User: A phenylalanine on one of the target's helices is touched by both chains of my antibody Fv. The target is a transcription elongation factor GreA/GreB C-terminal domain-containing protein from Bdellovibrionota.

Target: MDDHIILVTKKDLLRISHVLSFQGSDEFESLELELDRAKVLENDCVPADLVTMNSKFQFLNLQDDKEMTISLVYPSDSNFAEGKISVLAPLGSALLGLRVGQSINWMFPDGQTKTLKITRMLYQPEESEDWHL

Starting Fv: VH: EVQLQQSGAELVRPGASVKLSCTASGFTDTNNLIHWVKQRPEQGLEWIGRIDLEDGETEYDPSFQGKATITADTSSNTAYLELSSLTSEDTAVYYCTRALWLLPSTLVYWGQGTSVTVSS VL: DIQMTQSPASLSASVGETVTITCRASGNIGNDLAWYQQKQGKSPQLLVYNARLLYDGVPSRFSGSGSGTQYSLKINSLQPEDFGSYYCQHDDGGKGFTFGGGTKLEVK

Folding the sequences together gives this model.
């Protein structure tokens, strides 16, 4: 895993940190480290193509050309049937702060690594001025 | 509505074979694997194997090699489990089940189960 | 190959009590562990994934914990609908899925 600095909104950082405060100190160490190193953005500086909390976006699995649509949500809003994945889930943590056009390598439990590319932002609360989300 | 609809209960004699079916409907998820799980009366769960509905590739638990054969008909989104040379040890409920692409290591959707009774 | 050992095999408890069920793996499974509930005559239902995360709609009285080879499912303040059987499960990669032996939770 490389040492890329992710972008995160101040609102999302505070809310994710609050959620993490109810977890065991060692459980989400990688997410905590990533957030500690993140570049924190003010509301008027958020790129429209940034994966933020409650955003809805598409990514492509480059190995099989299959596309998925998901939303990144807080744990209480998780709903896999509707494509809403918790930021505490390993894939959700890995997608936070990526932009359209960026890729990650995702290692599945069977040891296979797949390349996932963010292809389209469908909804971003910040772009839509839904600041309460 | 997402469903895994399994075929009806089977009462069969020892030494015979049986073929169970599981039809998937309402799925938009890209994980095309159908898993089969066995549960004998008052016993736990045993994973039998899986098949990819798209290309027909299978994997089996070694303990079911030669006992179970998993096939699929991709045009009807149906997986089949054939059990051969039936004995009393094969009396069980058989479930088909499916993971999600986002959650590939767990079994989220389950069929209602098919009861197979092998009676002498 | 990873083997999953679940304990206890059966457990009696009253509504309102707190219970813990354990699952031990024969090797480190990296939190790749799920918990299922199966009520009598019904199909199993996913409760917990990735050792600790609650699946959609699962009440917060359920919690998973553990790491490495030792994992637990805790049920706080048992409700009448919580009685049934519980299973842990690991995805052993290309070798398929492995279940623990199960725990039957009965009303005292």
């Amino acid at each position: 895993m490389d040492d890329h600095i992710i972008l995160v909104t101040k609102k999302d950082l505070l809310r994710i940190s609050h959620v993490l405060s109810f977890q065991g100190s060692d459980e989400f160490e990688s997410l905590e480290l990533e957030l500690d190193r993140a570049k924190v953005l003010e509301n008027d500086c958020v790129p429209a193509d940034l994966v933020t909390m409650n955003s809805k976006f598409q990514f492509l699995n480059l190995q099989d050309d299959k596309e998925m649509t998901i939303s990144l949500v807080y744990p209480s809003d998780s709903n896999f049937a509707e494509g809403k994945i918790s930021v505490l889930a390993p894939l959700g943590s890995a997608l936070l702060g990526l932009r359209v056009g960026q890729s990650i390598n995702w290692m599945f439990p069977d040891g296979q690594t797949k390349t996932l590319k963010i292809t389209r932002m469908l909804y971003q609360p910040e772009e839509s001025e839904d600041w309460h989300l | 509505e997402v469903q895994l609809q399994q075929s009806g209960a089977e009462l069969v004699r020892p030494g015979a074979s049986v073929k169970l079916s599981c039809t998937a409907s309402g799925f938009t998820d890209t994980n095309n694997l159908i898993h089969w799980v066995k549960q004998r009366p008052e016993q736990g769960l045993e994973w039998i194997g899986r098949i990819d509905l798209e290309d027909g590739e299978t994997e089996y638990d070694p303990s079911f090699q030669g006992k179970a054969t998993i096939t699929a008909d991709t045009s009807s989104n149906t997986a089949y489990l054939e059990l051969s040379s039936l004995t009393s040890e094969d009396t069980a409920v058989y479930y088909c089940t499916r993971a999600l692409w986002l959650l590939p290591s767990t079994l989220v959707y389950w069929g209602q189960g098919t009861s197979v009774t092998v009676s002498s | 190959d990873i083997q999953m050992t679940q304990s206890p095999a059966s457990l009696s408890a009253s509504v309102g009590e707190t219970v813990t069920i354990t699952c031990r793996a024969s090797g480190n499974i990296g939190n790749d562990l799920a918990w299922y509930q199966q009520k009598q005559g019904k199909s199993p239902q996913l409760l917990v994934y990735n050792a600790r995360l609650l699946y959609d709609g699962v009440p917060s009285r359920f919690s998973g914990s553990g790491s490495g080879t030792q994992y637990s499912l805790k049920i706080n303040s048992l409700q009448p609908e919580d009685f049934g059987s519980y299973y842990c499960q690991h995805d052993d990669g290309g070798k398929g899925f492995t279940f623990g032996g199960g725990t039957k939770l009965e009303v005292k």

What does the site look like?

Advisor: That residue is target F80, numbering sequentially along each chain. The site also includes hydrophobic strand residues such as M68 and F108, a loop at P109 and D110, and the charged E27 and K66. All structures and binding outcomes here are computed predictions, not measurements.

User: What does the first step, light-chain Y49L + G94A, do?

Advisor: Light-chain Y49, in the framework, rests against target F80, while G94 grazes target D110. The modelled interface deteriorates sharply, and no reliable pose emerges. Losing the aromatic ring may be responsible, but the substitutions are not separated here.

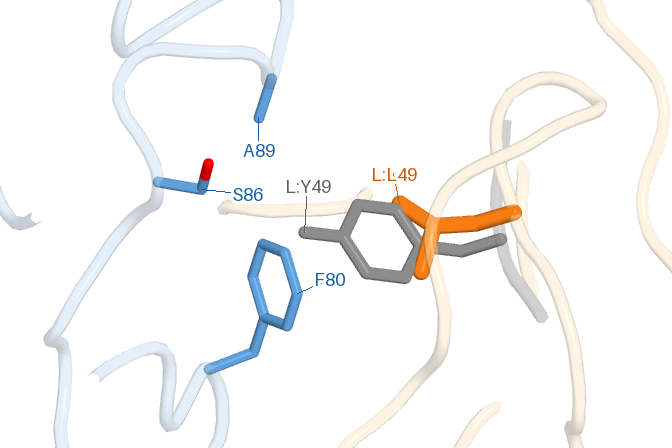
Light-chain Y49L is shown near target F80 and A89, with the old side chain gray, the new one orange and target residues blue. These views use one predicted model apiece and draw its polar contacts as dashes; only those that persist from model to model count as bonds in the text.

User: What about heavy-chain S105G + light-chain L53G?

Advisor: The serine touches target P109, and the leucine meets target L88 and A89. Against the start, the modelled interface deteriorates greatly, leaving the Fv's placement uncertain. Glycines remove packing surface and loosen the backbone, and either effect could matter.

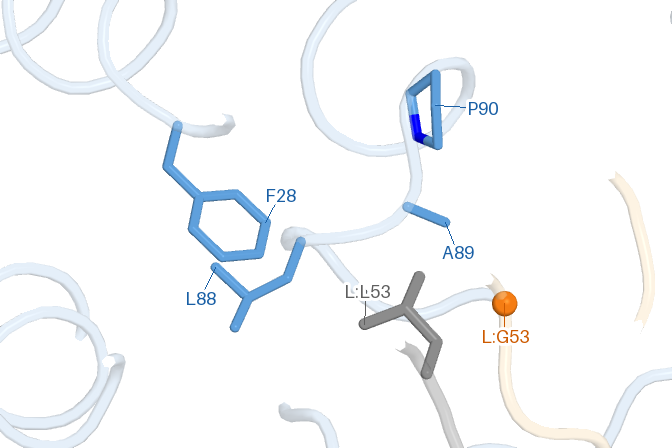
Light-chain L53G is shown with target L88, A89 and P90.

User: And heavy-chain T58A + L102F?

Advisor: Heavy-chain T58 has no consistent target contact, whereas L102 lies against target I70 and F80. There is a large deterioration in the modelled interface, with no dependable pose. A rigid ring may not fit there, though the alanine cannot be cleared of blame.

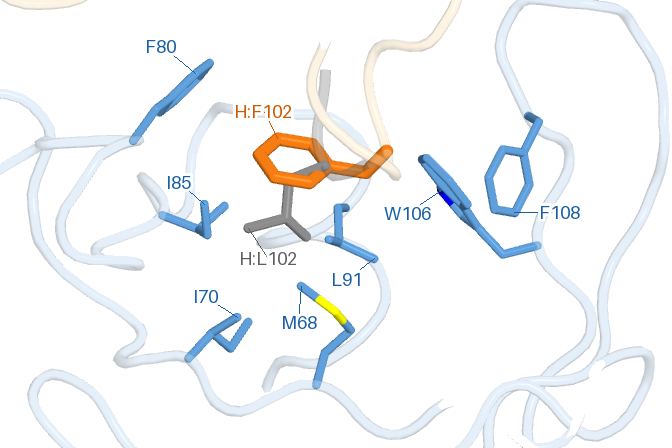
Heavy-chain L102F is shown among target I70, F80, I85 and L91.

User: What happens with light-chain Y49I?

Advisor: This replaces only the tyrosine beside target F80. The modelled interface deteriorates severely, and the complex cannot be placed with confidence. Both aliphatic replacements now accompany large losses, suggesting that this position needs tyrosine's flat ring or its hydroxyl.

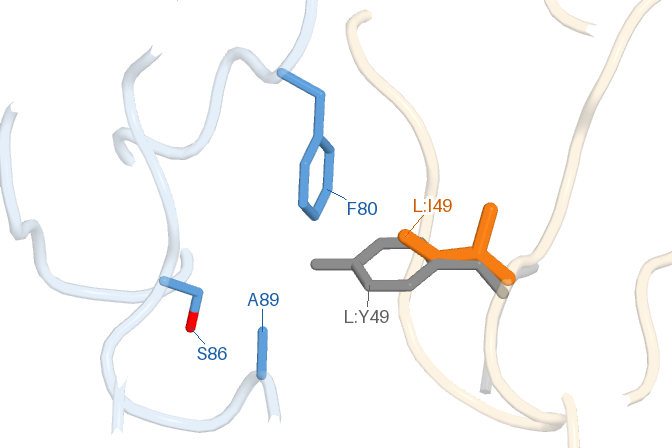
Light-chain Y49I is shown beside target F80, S86 and A89.

User: How does light-chain D91Y + G93S fare?

Advisor: The aspartate contacts target P109, and the glycine brushes target P109 and D110. The modelled interface improves, making this the running best. Light-chain Y91 lies against target M107 and hydrogen-bonds to the backbone of P109 and G111, while the serine touches G111. Heavy-chain N31 and L33 also gain contacts with this target loop. Tyrosine's reach may help, as may removing a negative charge near target D110, but this step alone cannot divide the credit.

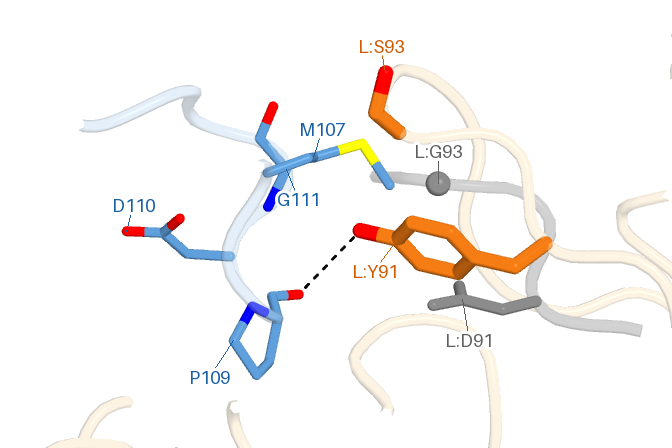
Light-chain D91Y + G93S is shown with target M107, P109, D110 and G111.

User: What does heavy-chain N31F do on that background?

Advisor: The asparagine touches target P109. With phenylalanine, the modelled interface improves, and the substitution is carried forward. The ring covers target F108, P109 and D110, although heavy-chain T30 loses target M68. A nonpolar side chain probably suits the target's phenylalanine and proline rings better than an amide does.

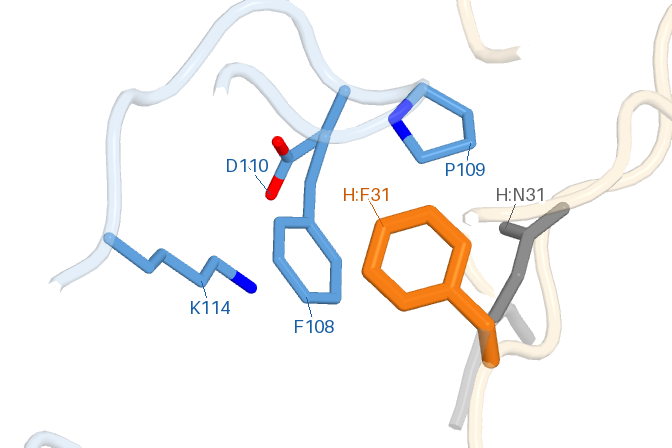
Heavy-chain N31F is shown beside target F108, P109 and D110.

User: And light-chain S93G?

Advisor: The serine sits against target G111. The modelled interface is essentially unchanged, so the running best keeps serine. Glycine only skims target M107 and G111, which implies that light-chain Y91 supplies the gain of the earlier pair.

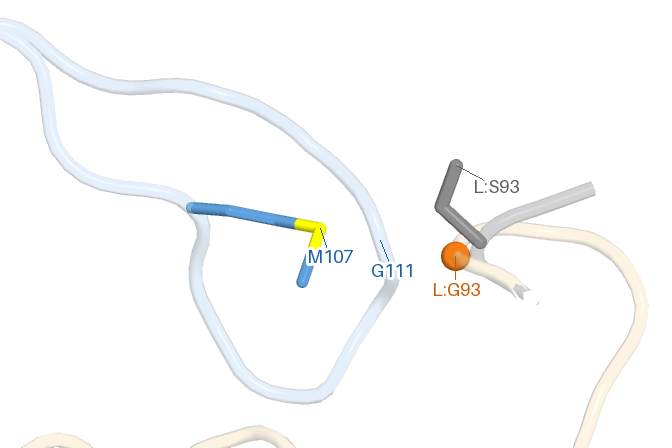
Light-chain S93G is shown with target M107 and G111.

User: What about heavy-chain F31D?

Advisor: The phenylalanine spans target F108, P109 and D110. Here the modelled interface deteriorates sharply. Aspartate keeps only target P109, heavy-chain E54 loses its salt bridge to target K66, and heavy-chain P104 and light-chain Y91 both lose target M107. Heavy-chain D52 also ends up near target D110. Lost nonpolar packing and repulsion between acidic groups are the likely causes.

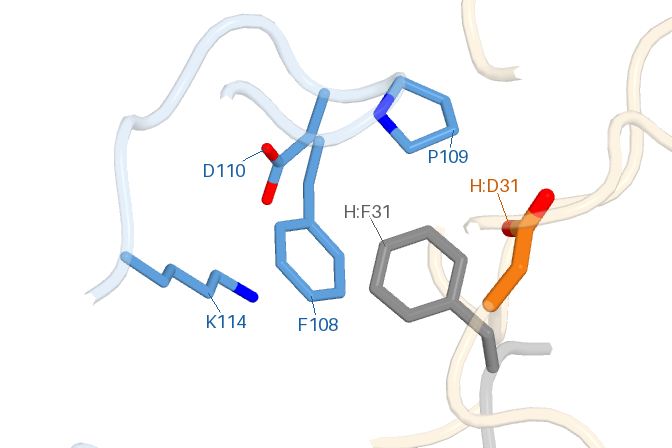
Heavy-chain F31D is shown near target F108, P109 and D110.

User: How does heavy-chain F31V + L33F compare?

Advisor: Both original residues touch target P109 and D110, and heavy-chain F31 also reaches target F108. The modelled interface holds about level, and the running best stands. Valine retains target F108 and P109, and the new phenylalanine keeps leucine's partners, but light-chain Y91 loses its hydrogen bond to target P109. A smaller hydrophobe may suffice at heavy-chain position 31, or its larger neighbour may compensate.

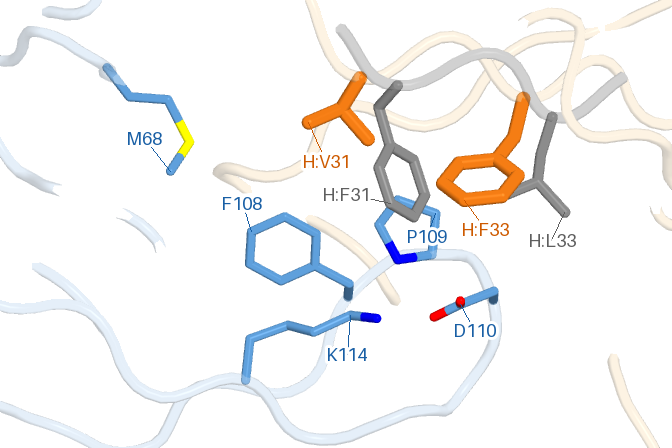
Heavy-chain F31V + L33F is shown with target F108, P109 and D110.

User: What comes of heavy-chain L102V + light-chain D56A?

Advisor: The leucine now contacts target F80 and I85. The aspartate touches target N79 and hydrogen-bonds to target S78 and the F80 backbone. The modelled interface deteriorates greatly. Valine keeps leucine's partners and adds target L91, but alanine hardly reaches target S78, and light-chain Y91 loses its hydrogen bond to target G111. The missing hydrogen bonds seem the likelier cause, though neither substitution is tested alone.

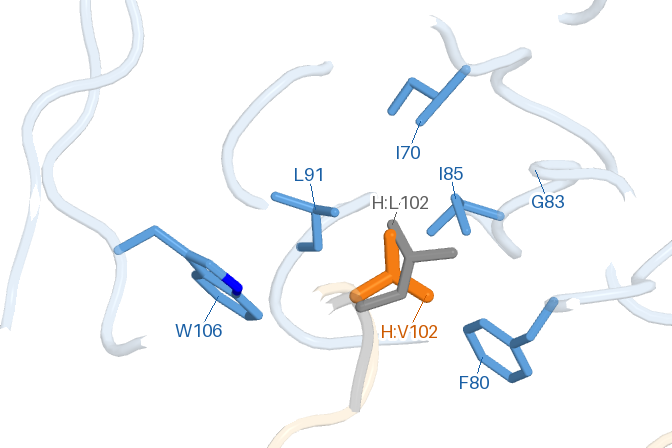
Heavy-chain L102V is shown among target F80, I85 and L91.

User: And heavy-chain L102M + light-chain S93G?

Advisor: The leucine rests on target F80 and I85, and the serine on target G111. This time the modelled interface improves, and both substitutions enter the running best. Methionine keeps leucine's partners and reaches target L91, while glycine grazes target D110 and G111. Since that glycine alone makes little difference, methionine probably provides the gain. Valine also reaches target L91, so the fit of a flexible, unbranched chain may matter more than that contact itself.

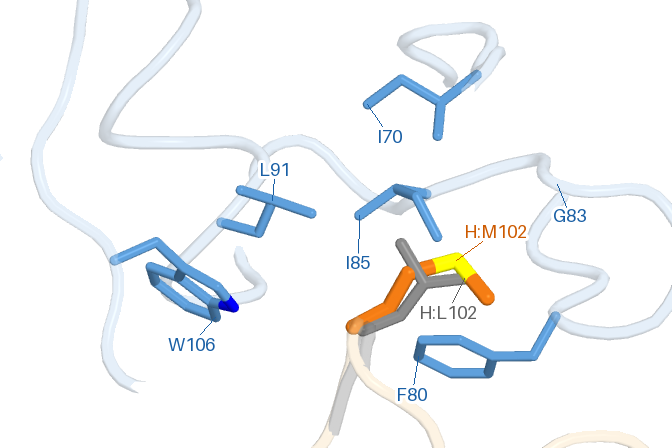
Heavy-chain L102M is shown among target F80, I85 and L91.

User: What does heavy-chain R50Y + L100H do?

Advisor: The arginine lies against target D110 and hydrogen-bonds to its backbone, and the leucine contacts target F80. The modelled interface deteriorates. Tyrosine scarcely meets target D110, and histidine only brushes target F80 and P109. Losing that hydrogen bond, the positive charge or the nonpolar packing presumably outweighs new contacts from heavy-chain M102 to target G83 and light-chain D56 to target F80.

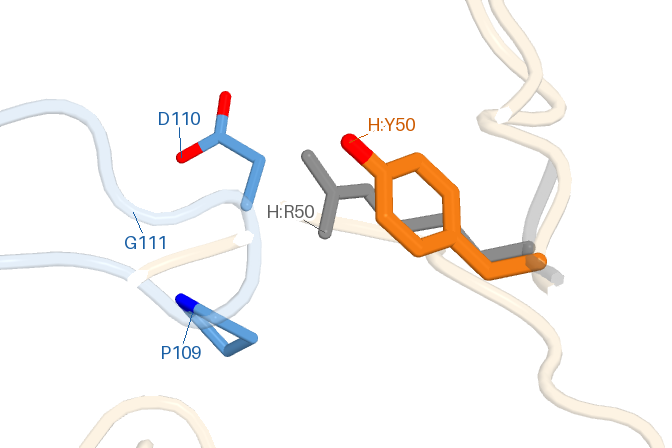
Heavy-chain R50Y is shown beside target P109, D110 and G111.

User: How about heavy-chain F31V + P104I?

Advisor: In the running best, the phenylalanine touches target F108, and the proline lies along target W106, M107, F108 and P109. The result is a deterioration of the modelled interface. Valine contacts target F108 and D110, and heavy-chain T30 regains target M68, but isoleucine misses target W106 and light-chain Y91 loses target M107. Proline may hold CDR-H3 in a fitting shape, though valine could share the blame.

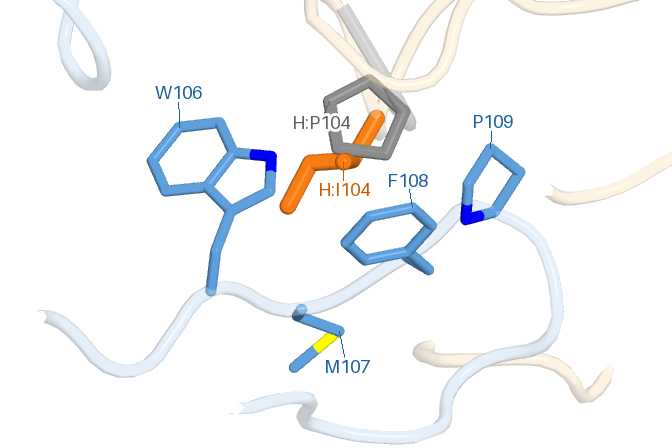
Heavy-chain P104I is shown along target W106, M107, F108 and P109.

User: What happens with heavy-chain F31N + light-chain Y91D?

Advisor: The phenylalanine meets target F108, while the tyrosine engages target M107 and the backbone of P109 and G111. With the starting residues restored, the modelled interface deteriorates steeply. Asparagine makes no lasting contact, and aspartate just grazes target P109. Heavy-chain L33 loses this loop, and heavy-chain R50 loses its hydrogen bond to it, suggesting that the aromatic pair also supports neighbouring contacts.

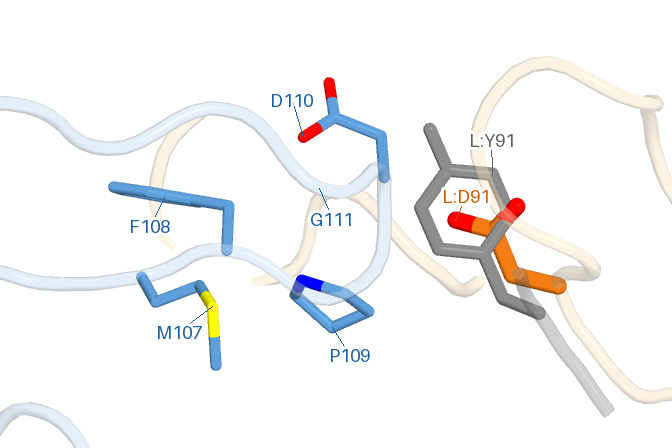
Light-chain Y91D is shown with target M107, P109, D110 and G111.

User: And light-chain R52K + Y55L?

Advisor: The arginine touches target F28 and forms a salt bridge with target E27, and the tyrosine leans on target F80. The modelled interface deteriorates severely, with no trustworthy pose from which to read contacts. Lysine preserves the charge, so the cause may be losing arginine's shape, tyrosine's ring or both.

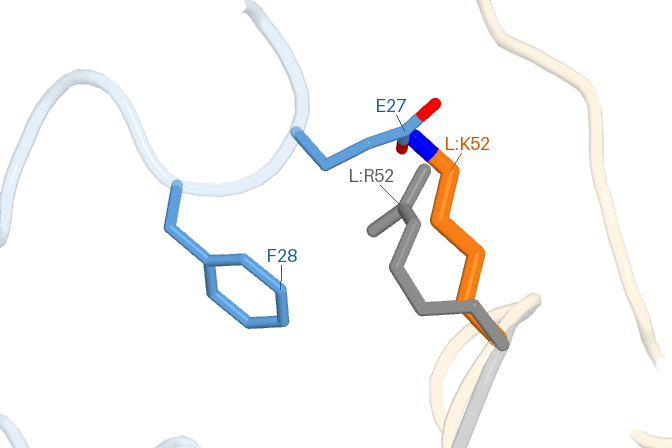
Light-chain R52K is laid onto the earlier design's pose beside target E27 and F28.

User: Which design is best overall?

Advisor: The one carrying heavy-chain N31F + L102M and light-chain D91Y, with light-chain position 93 back at glycine. Its modelled interface improves greatly over the start and is predicted with confidence.

Final Fv: VH: EVQLQQSGAELVRPGASVKLSCTASGFTDTFNLIHWVKQRPEQGLEWIGRIDLEDGETEYDPSFQGKATITADTSSNTAYLELSSLTSEDTAVYYCTRALWMLPSTLVYWGQGTSVTVSS VL: DIQMTQSPASLSASVGETVTITCRASGNIGNDLAWYQQKQGKSPQLLVYNARLLYDGVPSRFSGSGSGTQYSLKINSLQPEDFGSYYCQHYDGGKGFTFGGGTKLEVK

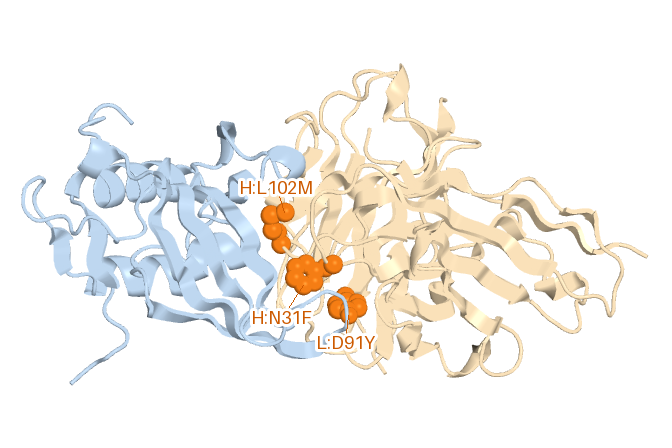
The whole final complex is shown with the target pale blue, the binder pale orange and side chains that differ from the start as orange spheres.

User: What does this target want from a binder?

Advisor: Around target F80, the predictions favor nonpolar and aromatic side chains: heavy-chain L100, L103 and a flexible M102, with light-chain Y49 and Y55. Light-chain D56 adds hydrogen bonds there. Along target W106 to G111, they favor heavy-chain P104, a hydrophobe such as heavy-chain F31, and light-chain Y91 bonding to the backbone. Heavy-chain W101, never varied, covers a broad hydrophobic patch. Opposite charges pair heavy-chain R50 with target D110, heavy-chain E54 with target K66, and light-chain R52 with target E27.

The predictions most directly disfavor aspartate at heavy-chain position 31 and isoleucine at light-chain position 49. Paired substitutions also warn, less specifically, against phenylalanine at heavy-chain position 102, aspartate at light-chain position 91, and trimming light-chain L53, Y55 or D56.